A phenylalanine on one of the target's helices lay ringed by binder side chains, at the edge of a largely hydrophobic site. The target was an SRPBCC family protein from a Chloroflexota bacterium, and the binder was a 69-residue minibinder with three helices and a short tail.

Target: MGEFEREPWHGHALHPGSDGRDDLTGEEEAIVAVAKRTKHARRWNFLHRCDHPSVAKVHESVDIEAPVDRVWAVVCEDVLNAPKWTTYLDKAEKLNVGPPGKGTRYRYHLRLPGGHKVTLEVEQDVFAKPKTSAGRFIKGPLKGTWSYTLTQRKDGSTRLVYDMNYELGGLLRFAGGLLGPQYAAGIRENFESLKRYIEAGKGPKPKREAPKK

Starting binder: MKEKKRIVLTPKQLEKLAKAAINAQQDNNPEKQKALEAEIEKMPSDEKKEFQRIFAKYFRPILQFIPGG

Co-folded model of the target and the binder:
């Protein structure tokens, strides 16, 4: 019964780098030197498969044609509706009482290809509305940190920047090619889905601001 | 160098092992993880490469998940 469905979110920029699969540790240092000169170091760390680092980094962004408070409300406050814009997410639940903020914990139920279910939990460490939200993975298959930075642009749109640092330890070392271009493309696909969701006018529209308590 | 690829487990069996590896990672149980590591390390080279491809395929959606909050 593990019926495998197609992966509709498989990105167009997906290529495992048939040439880039080499483990060139000596060339790794040369590439880093070039990246420092060309200002692509963050992309190069992402694109290199490294046996040395036990930590991987994500740095991705999206520009959303909506005010910053609108984007914040959808991404950082309306978390239980994330299944409506996140591929493979069946359900999100808030584990503690009270408004979203520092110390808020969420549980996410993912449904992978073939119907396999996975659960993970996070906790908020920073909640500086409407600019910064950040936290940690506290339970599940991932260990590390995540953060959002929102900037309202001069044209009234919002730049949403996502940063994640996670550990590659444990059984993850057997997942070859996991950190290649397919990995980044999938995060971008989730951001494009979020962008479409917000720009289509979907999601709650707060009628009034939440009172300060 | 021109060794025949030897895949001992079927694709479905490799998928079950990949799902078990995800569960062991989720449980963060050292004994389950060590047992699965031993099983994976015993695989012939071609079988291990196919396992790695399948495991990455199933694990990538987890890694691409962007939590709200």
């Amino acid at each position: 019964m593990g019926e495998f469905e197609r992966e509709p979110w498989h990105g167009h920029a997906l290529h495992p780098g048939s040439d880039g699969r080499d483990d060139l540790t000596g060339e790794e240092e040369a590439i880093v030197a070039v990246a420092k000169r060309t200002k692509h170091a963050r992309r190069w760390n992402f694109l290199h498969r490294c046996d040395h680092p036990s930590v991987a980094k994500v740095h991705e962004s999206v520009d959303i044609e909506a005010p910053v408070d609108r984007v914040w409300a959808v991404v950082c406050e309306d978390v239980l509706n994330a299944p409506k814009w996140t591929t493979y997410l069946d359900k999100a639940e808030k584990l503690n009482v009270g408004p979203p903020g520092k110390g808020t914990r969420y549980r996410y139920h993912l449904r992978l290809p073939g119907g396999h279910k996975v659960t993970l939990e996070v906790e908020q460490d920073v909640f500086a509305k409407p600019k910064t939200s950040a936290g940690r993975f506290i339970k599940g298959p991932l260990k590390g940190t995540w953060s959002y930075t929102l900037t309202q642009r001069k044209d009234g749109s919002t730049r949403l920047v996502y940063d994640m640092n996670y550990e590659l330890g444990g059984l993850l070392r057997f997942a070859g090619g996991l950190l290649g271009p397919q990995y980044a493309a999938g995060i971008r696909e989730n951001f494009e889905s979020l962008k479409r969701y917000i720009e289509a006018g979907k999601g709650p529209k707060p009628k009034r601001e939440a009172p300060k308590k | 160098m021109k060794e025949k690829k030897r895949i001992v487990l079927t694709p479905k069996q490799l998928e079950k092992l990949a799902k078990a590896a995800i569960n062991a990672q989720q449980d963060n149980n050292p004994e389950k993880q060590k047992a699965l590591e031993a099983e994976i390390e015993k695989m012939p080279s071609d079988e291990k490469k196919e396992f790695q491809r399948i495991f990455a395929k199933y694990f990538r959606p987890i890694l691409q998940f962007i939590p709200g909050g």

That phenylalanine was the target's F174. All structures here, and all verdicts on binding, were computed rather than measured. Each design mutated the baseline, the best binder up to that point. Mutated residues are always the binder's, and the partners they touch are the target's.

## Design 1: A56Q+P61E+Q64T+F65M

In helix 3, A56 touched the target's A175 and L178, P61 met Y88, L112 and P113, and Q64 hydrogen-bonded to the Q182 and Y183 backbone. The tail's F65 sat among L89, Y108, L110 and L120.

These mutations weakened predicted binding. E61 lost L112, T64 lost the side-chain hydrogen bonds, and M65 no longer reached L120. Several small losses may have added up.

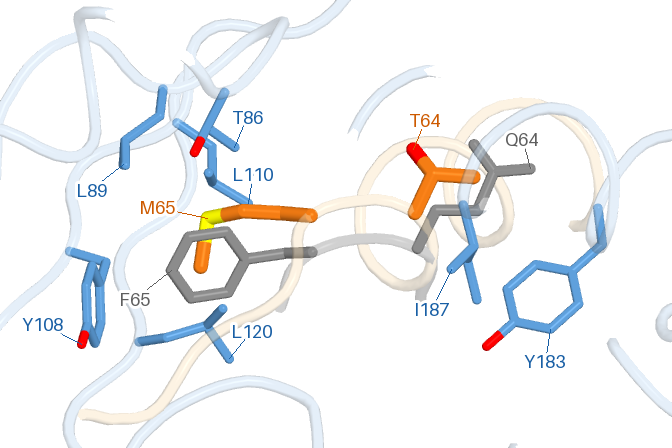
F65M and Q64T near the target's Y108, L110, L120 and Y183, with old side chains gray, new ones orange and target residues blue. Only one of the repeated predictions is pictured each time, with dashes for its possible hydrogen bonds; the text goes by what most predictions agree on, which may be fewer bonds.

## Design 2: N28D+F55D+Y58F+P67A

N28 hydrogen-bonded to the target's K143, F55 covered L171, F174 and A175, and Y58 touched P113. P67 nestled among aromatics including Y108, F137 and W146.

The binder ended up binding far worse in the prediction. D28 lost its bond, D55 only grazed its partners, and A67 packed against F137 alone. A carboxylate facing a greasy patch and a shrunken tail residue were both plausible causes.

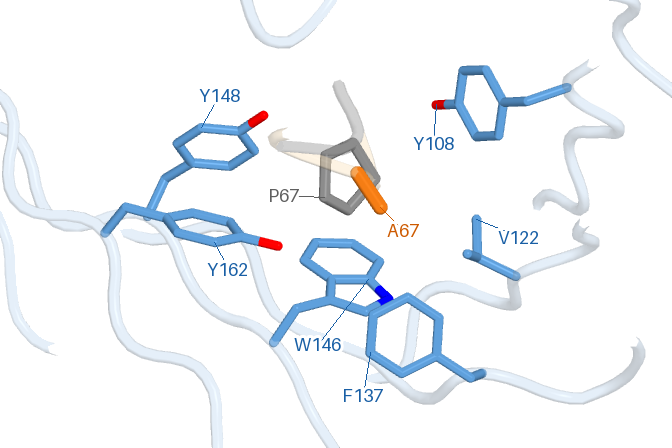
P67A among the target's Y108, F137, W146 and Y162.

## Design 3: K12R+N23L+A56K+K57E

N23 hydrogen-bonded to the target's H116, and A56 rested on A175 and L178. K12 and K57 had no lasting partners.

Relative to the baseline, predicted affinity fell. L23 touched H116 but could not hydrogen-bond, while K56 lay against L178 and L179, probably poor company for a charge.

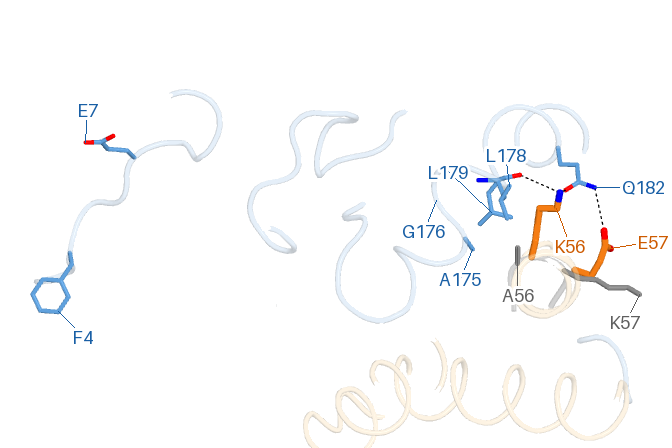
A56K and K57E near the target's A175, L178, L179 and Q182.

## Design 4: Q26Y+Q33S+Q64V+F65W

Q26 hydrogen-bonded to the target's T119 backbone, and Q33 touched L171. Q64 lay along Y183 and G186, with F65 in its leucine-lined pocket.

This set sharply weakened modelled binding. The binder shifted, V64 lost contact, and W65 turned up beside W85, Y148 and Y162. Tryptophan may have been too large for the original pocket.

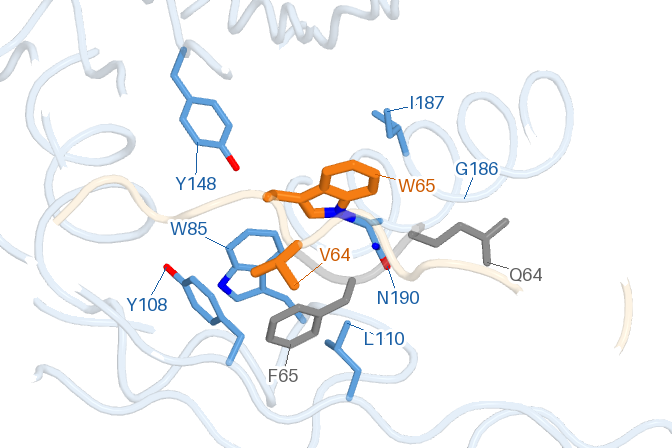
F65W and Q64V near the target's W85, Y108, Y148 and N190, with the old binder overlaid on the new pose.

## Design 5: Q33F+L36G+E37D+Q64K

In helix 2, Q33 and L36 touched the target's L171, while E37 met F174 and formed a salt bridge with R173. Q64 bonded to the backbone at Q182 and Y183.

The binder came out with far worse predicted binding. Its pose moved and G36 touched nothing, although D37 kept the salt bridge and K64 found another with E189. Glycine removes packing and tends to loosen helices, which may have outweighed the new charge pair.

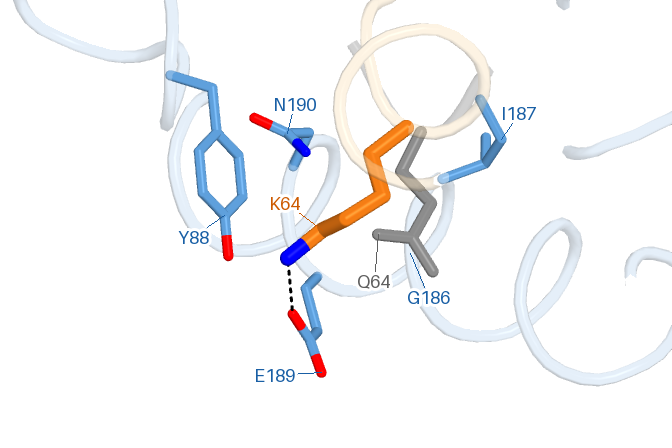
Q64K near the target's Y88, E189 and N190, with the old binder overlaid on the new pose.

## Design 6: P30K

P30, in helix 2, made no steady contact with the target.

Predicted affinity stayed about level, and the baseline was kept. K30 found no partner either, suggesting that this position mattered little to the interface.

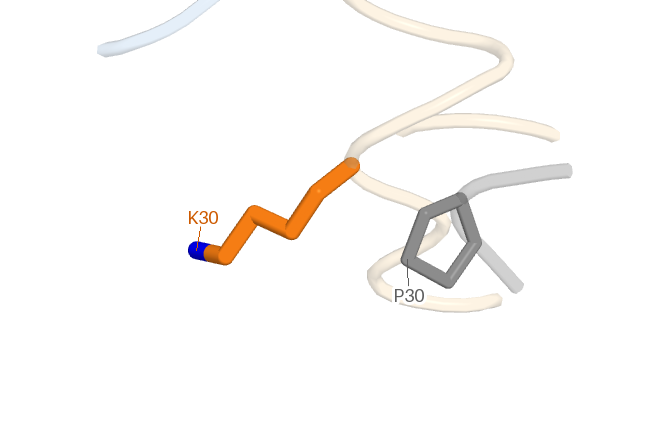
P30K, with no target residue close enough to draw.

## Design 7: Y58L+I62Q+L63K+P67K

Y58 touched the target's P113. I62 packed against L112, V118, P141 and L142, L63 against L142, Y166, L179 and Y183, and P67 against its aromatic cluster.

These changes greatly weakened computed binding. The binder moved, and Q62, K63 and K67 all lost steady contact. Polar and charged groups are costly to strip of water, and these hydrophobic surfaces probably offered little in return.

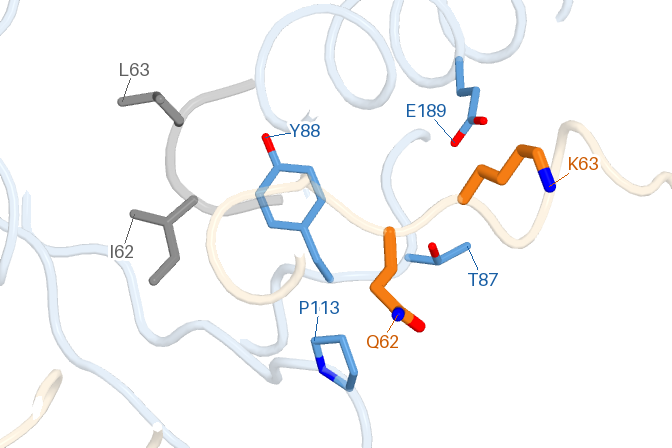
I62Q and L63K near the target's Y88, P113 and E189, with the old binder overlaid on the new pose.

## Design 8: K19L+F55Y+Q64S+G69M

K19 touched the target's H116, F55 covered L171, F174 and A175, and Q64 lay along Y183 and G186. The terminal G69 made backbone hydrogen bonds with V75 and S133.

The binder ended up binding better in the model, and this became the baseline. M69 reached among V75, W85, Y148, L160 and F191, and Y55 added L172. L19 stayed on H116, and S64 kept a backbone bond to N190. Filling hydrophobic space with methionine was a plausible gain, though no mutation was tested alone.

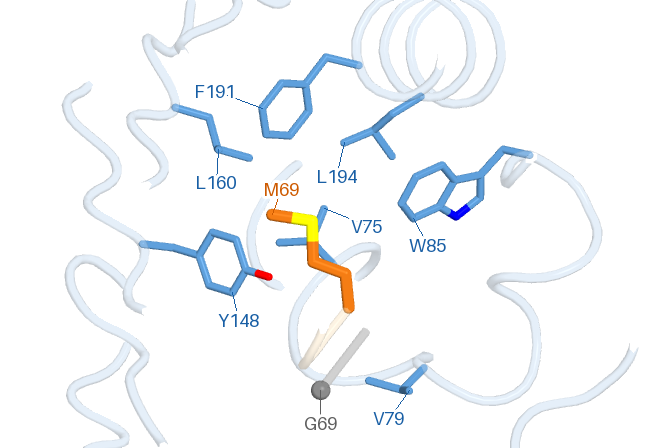
G69M among the target's V75, W85, Y148, L160 and F191, with the old binder overlaid on the new pose.

## Design 9: Q52F

Q52, in helix 3, leaned on the target's F174.

Against the new baseline, predicted affinity was essentially unchanged, and Q52 stayed. F52 also reached L171 and A175, but the binder's A21, Q25 and Q33 lost touch with L171. Packing seemed to have been merely redistributed.

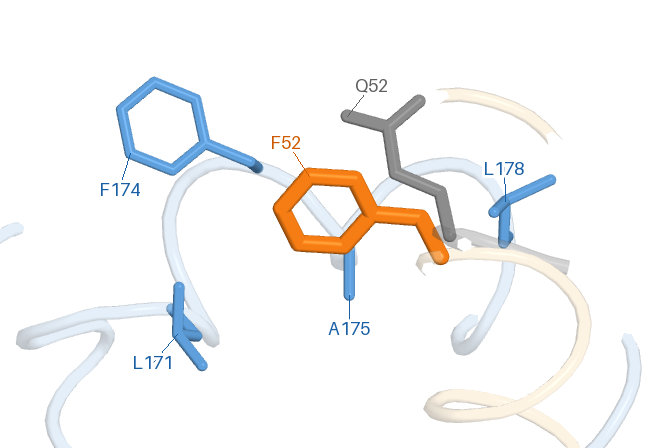
Q52F beside the target's L171, F174 and A175.

## Design 10: L63F

L63 fitted against the target's L142, Y166 and Y183.

This single mutation weakened predicted binding. F63 added the target's V58 and M164, but the pose shifted and the binder's M69 lost F191. The ring probably needed more room than the pocket offered, despite its extra contacts.

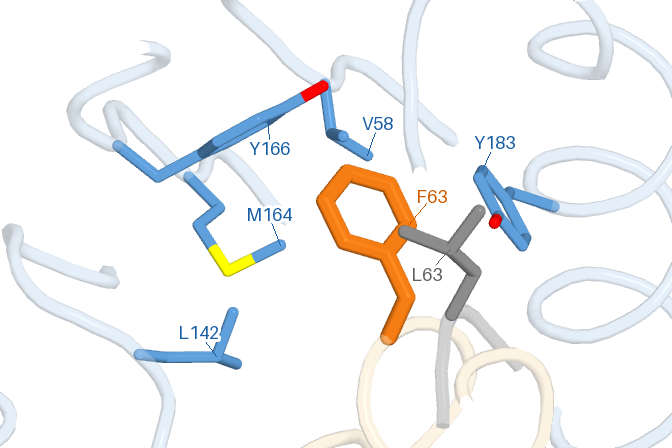
L63F among the target's V58, L142, M164, Y166 and Y183.

## Design 11: Q26Y+K42Y+R60H+S64T

Q26 and R60 hydrogen-bonded to the target's backbone at T119 and Q182, respectively. S64 touched G186, and K42 had no steady partner.

The binder was predicted to bind worse. H60 lost its hydrogen bond, yet Y26 still bonded to T119, T64 added Y183, and Y42 reached the target's W44 and N45. The contacts did not clearly explain the decline.

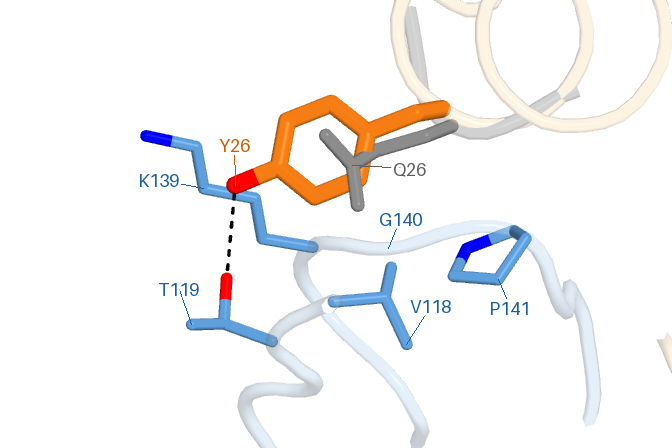
Q26Y near the target's V118, T119 and K139, with the old binder overlaid on the new pose.

## Design 12: E31K+F65A+G68P+M69A

E31 had no steady partner. In the tail, F65 met the target's L89, Y108 and L110, G68 bonded to Y108 through its backbone, and M69 filled the space by W85 and F191.

Computed affinity held roughly steady, and the baseline stood. A65 kept only L110, but P68 packed against V75, A82 and W85, and A69 made backbone bonds to V75 and S133. Proline may have compensated by taking over part of methionine's space.

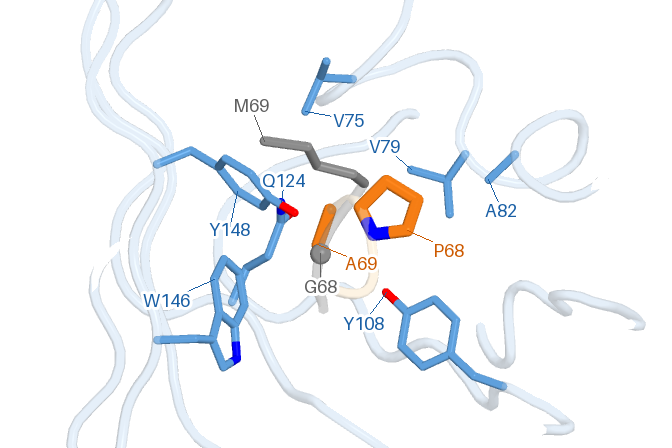
M69A and G68P near the target's V75, A82, Y108 and W146.

## Design 13: A20V+Q25E+I62E+S64I

A20 had no steady contact, and Q25 touched the target's P141 and L171. I62 sat among L112, V118, P141 and L142, and S64 lay against G186.

These mutations severely weakened predicted binding. No reliable pose emerged, so the new contacts were unknown. Glutamate in the hydrophobic seat of I62 was a likely culprit, and I64 may have crowded the target's helix.

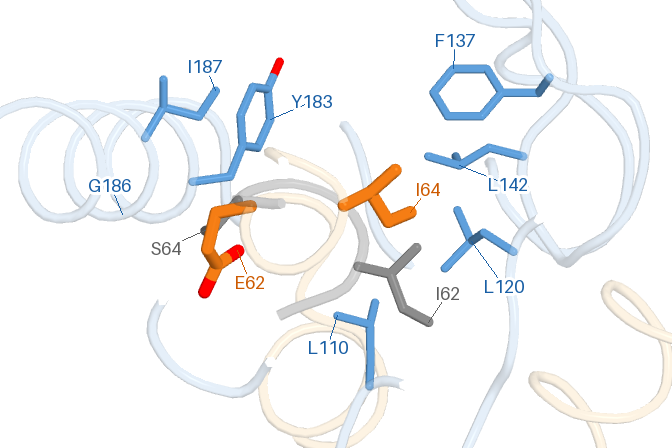
I62E and S64I near the target's L110, L142, Y183 and G186, with the variant overlaid on the baseline's pose.

## Design 14: L17M+I40L+K42L+F59I

I40 touched the target's F174, and F59 spanned P141, L142 and L172. L17 and K42 made no lasting contact.

The binder finished with worse modelled binding. L40 kept F174, while I59 met L172 and L179 but lost P141 and L142. Isoleucine apparently lacked the ring's reach.

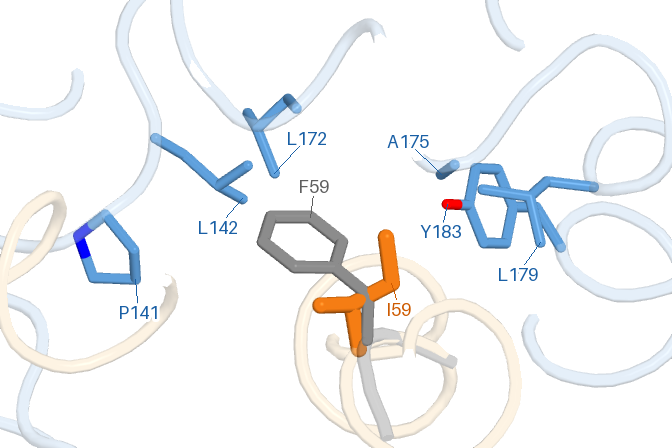
F59I near the target's P141, L142, L172 and L179.

## Design 15: A20L+I40V+S64K+F65L

A20 had no steady partner, I40 touched the target's F174, S64 met G186, and F65 packed against L89, Y108 and L110.

Predicted affinity dropped relative to the baseline. V40 kept F174, L65 occupied the pocket, and K64 formed a salt bridge with E189. The binder's R60 lost its bond to Q182 and L63 lost Y166, so helix 3 may have sat less well.

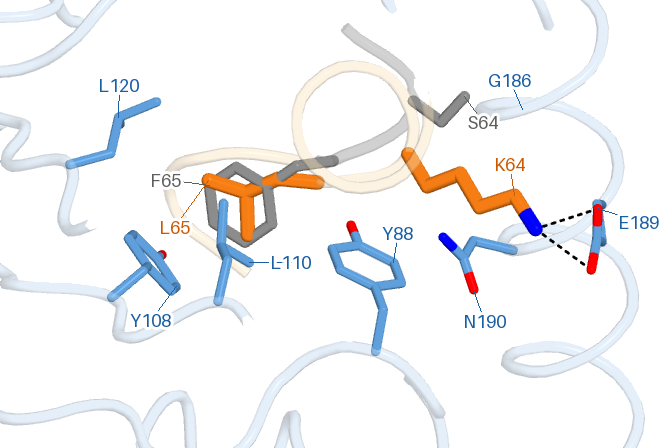
F65L and S64K near the target's Y88, Y108, L110 and E189.

## Design 16: Q33E

Q33, in helix 2, rested on the target's L171.

This mutation strengthened predicted binding and was carried forward. E33 still touched L171, while the binder's N28 gained a hydrogen bond to the G140 backbone and F65 regained L120. Attraction to the target's nearby K143 might have helped, but no salt bridge appeared, leaving the cause uncertain.

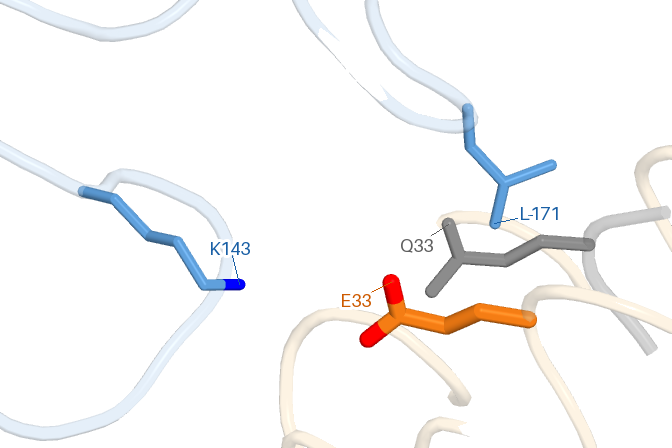
Q33E near the target's K143 and L171.

## What the target wants

Design 16 was the best overall. It carried K19L+Q33E+F55Y+Q64S+G69M, had a confidently modelled interface, and was predicted to bind better than the start.

Final binder: MKEKKRIVLTPKQLEKLALAAINAQQDNNPEKEKALEAEIEKMPSDEKKEFQRIYAKYFRPILSFIPGM

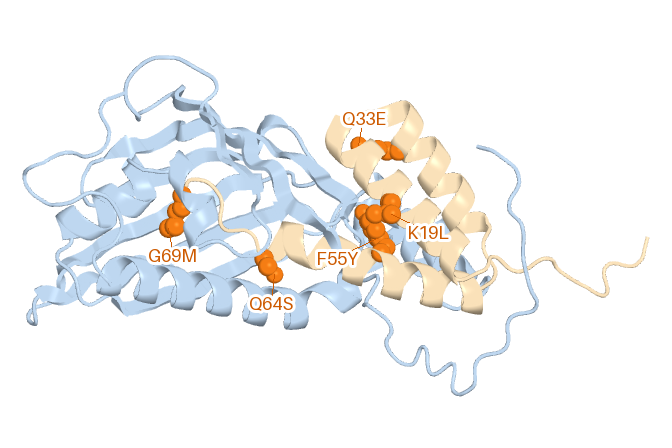
The final complex, with the target pale blue, the binder pale orange and side chains changed from the start as orange spheres.

The predictions favored a close-fitting hydrophobic core on helix 3: aromatics at binder positions 55 and 59, isoleucine at 62 and leucine at 63. In the tail, I66 and P67 packed against the target's aromatics. Nonpolar contact with the target's V75 and W85 came from M69 or, in a roughly equivalent design, P68. Position 65 held phenylalanine, though alanine was tolerated in that remodelled tail.

Around the edge, the favored design had a small serine at 64, glutamate at 33, and E37 and E41 paired with the target's R173. Its L36 and I40 covered the target's L171 and F174.

The predictions argued against charges at binder positions 55, 62, 63 and 67, and against larger rings at 63 or 65. Designs with lysine or a β-branched residue at 64 also fared worse. Apart from L63F, these warnings came from combined mutations, so each remains tentative.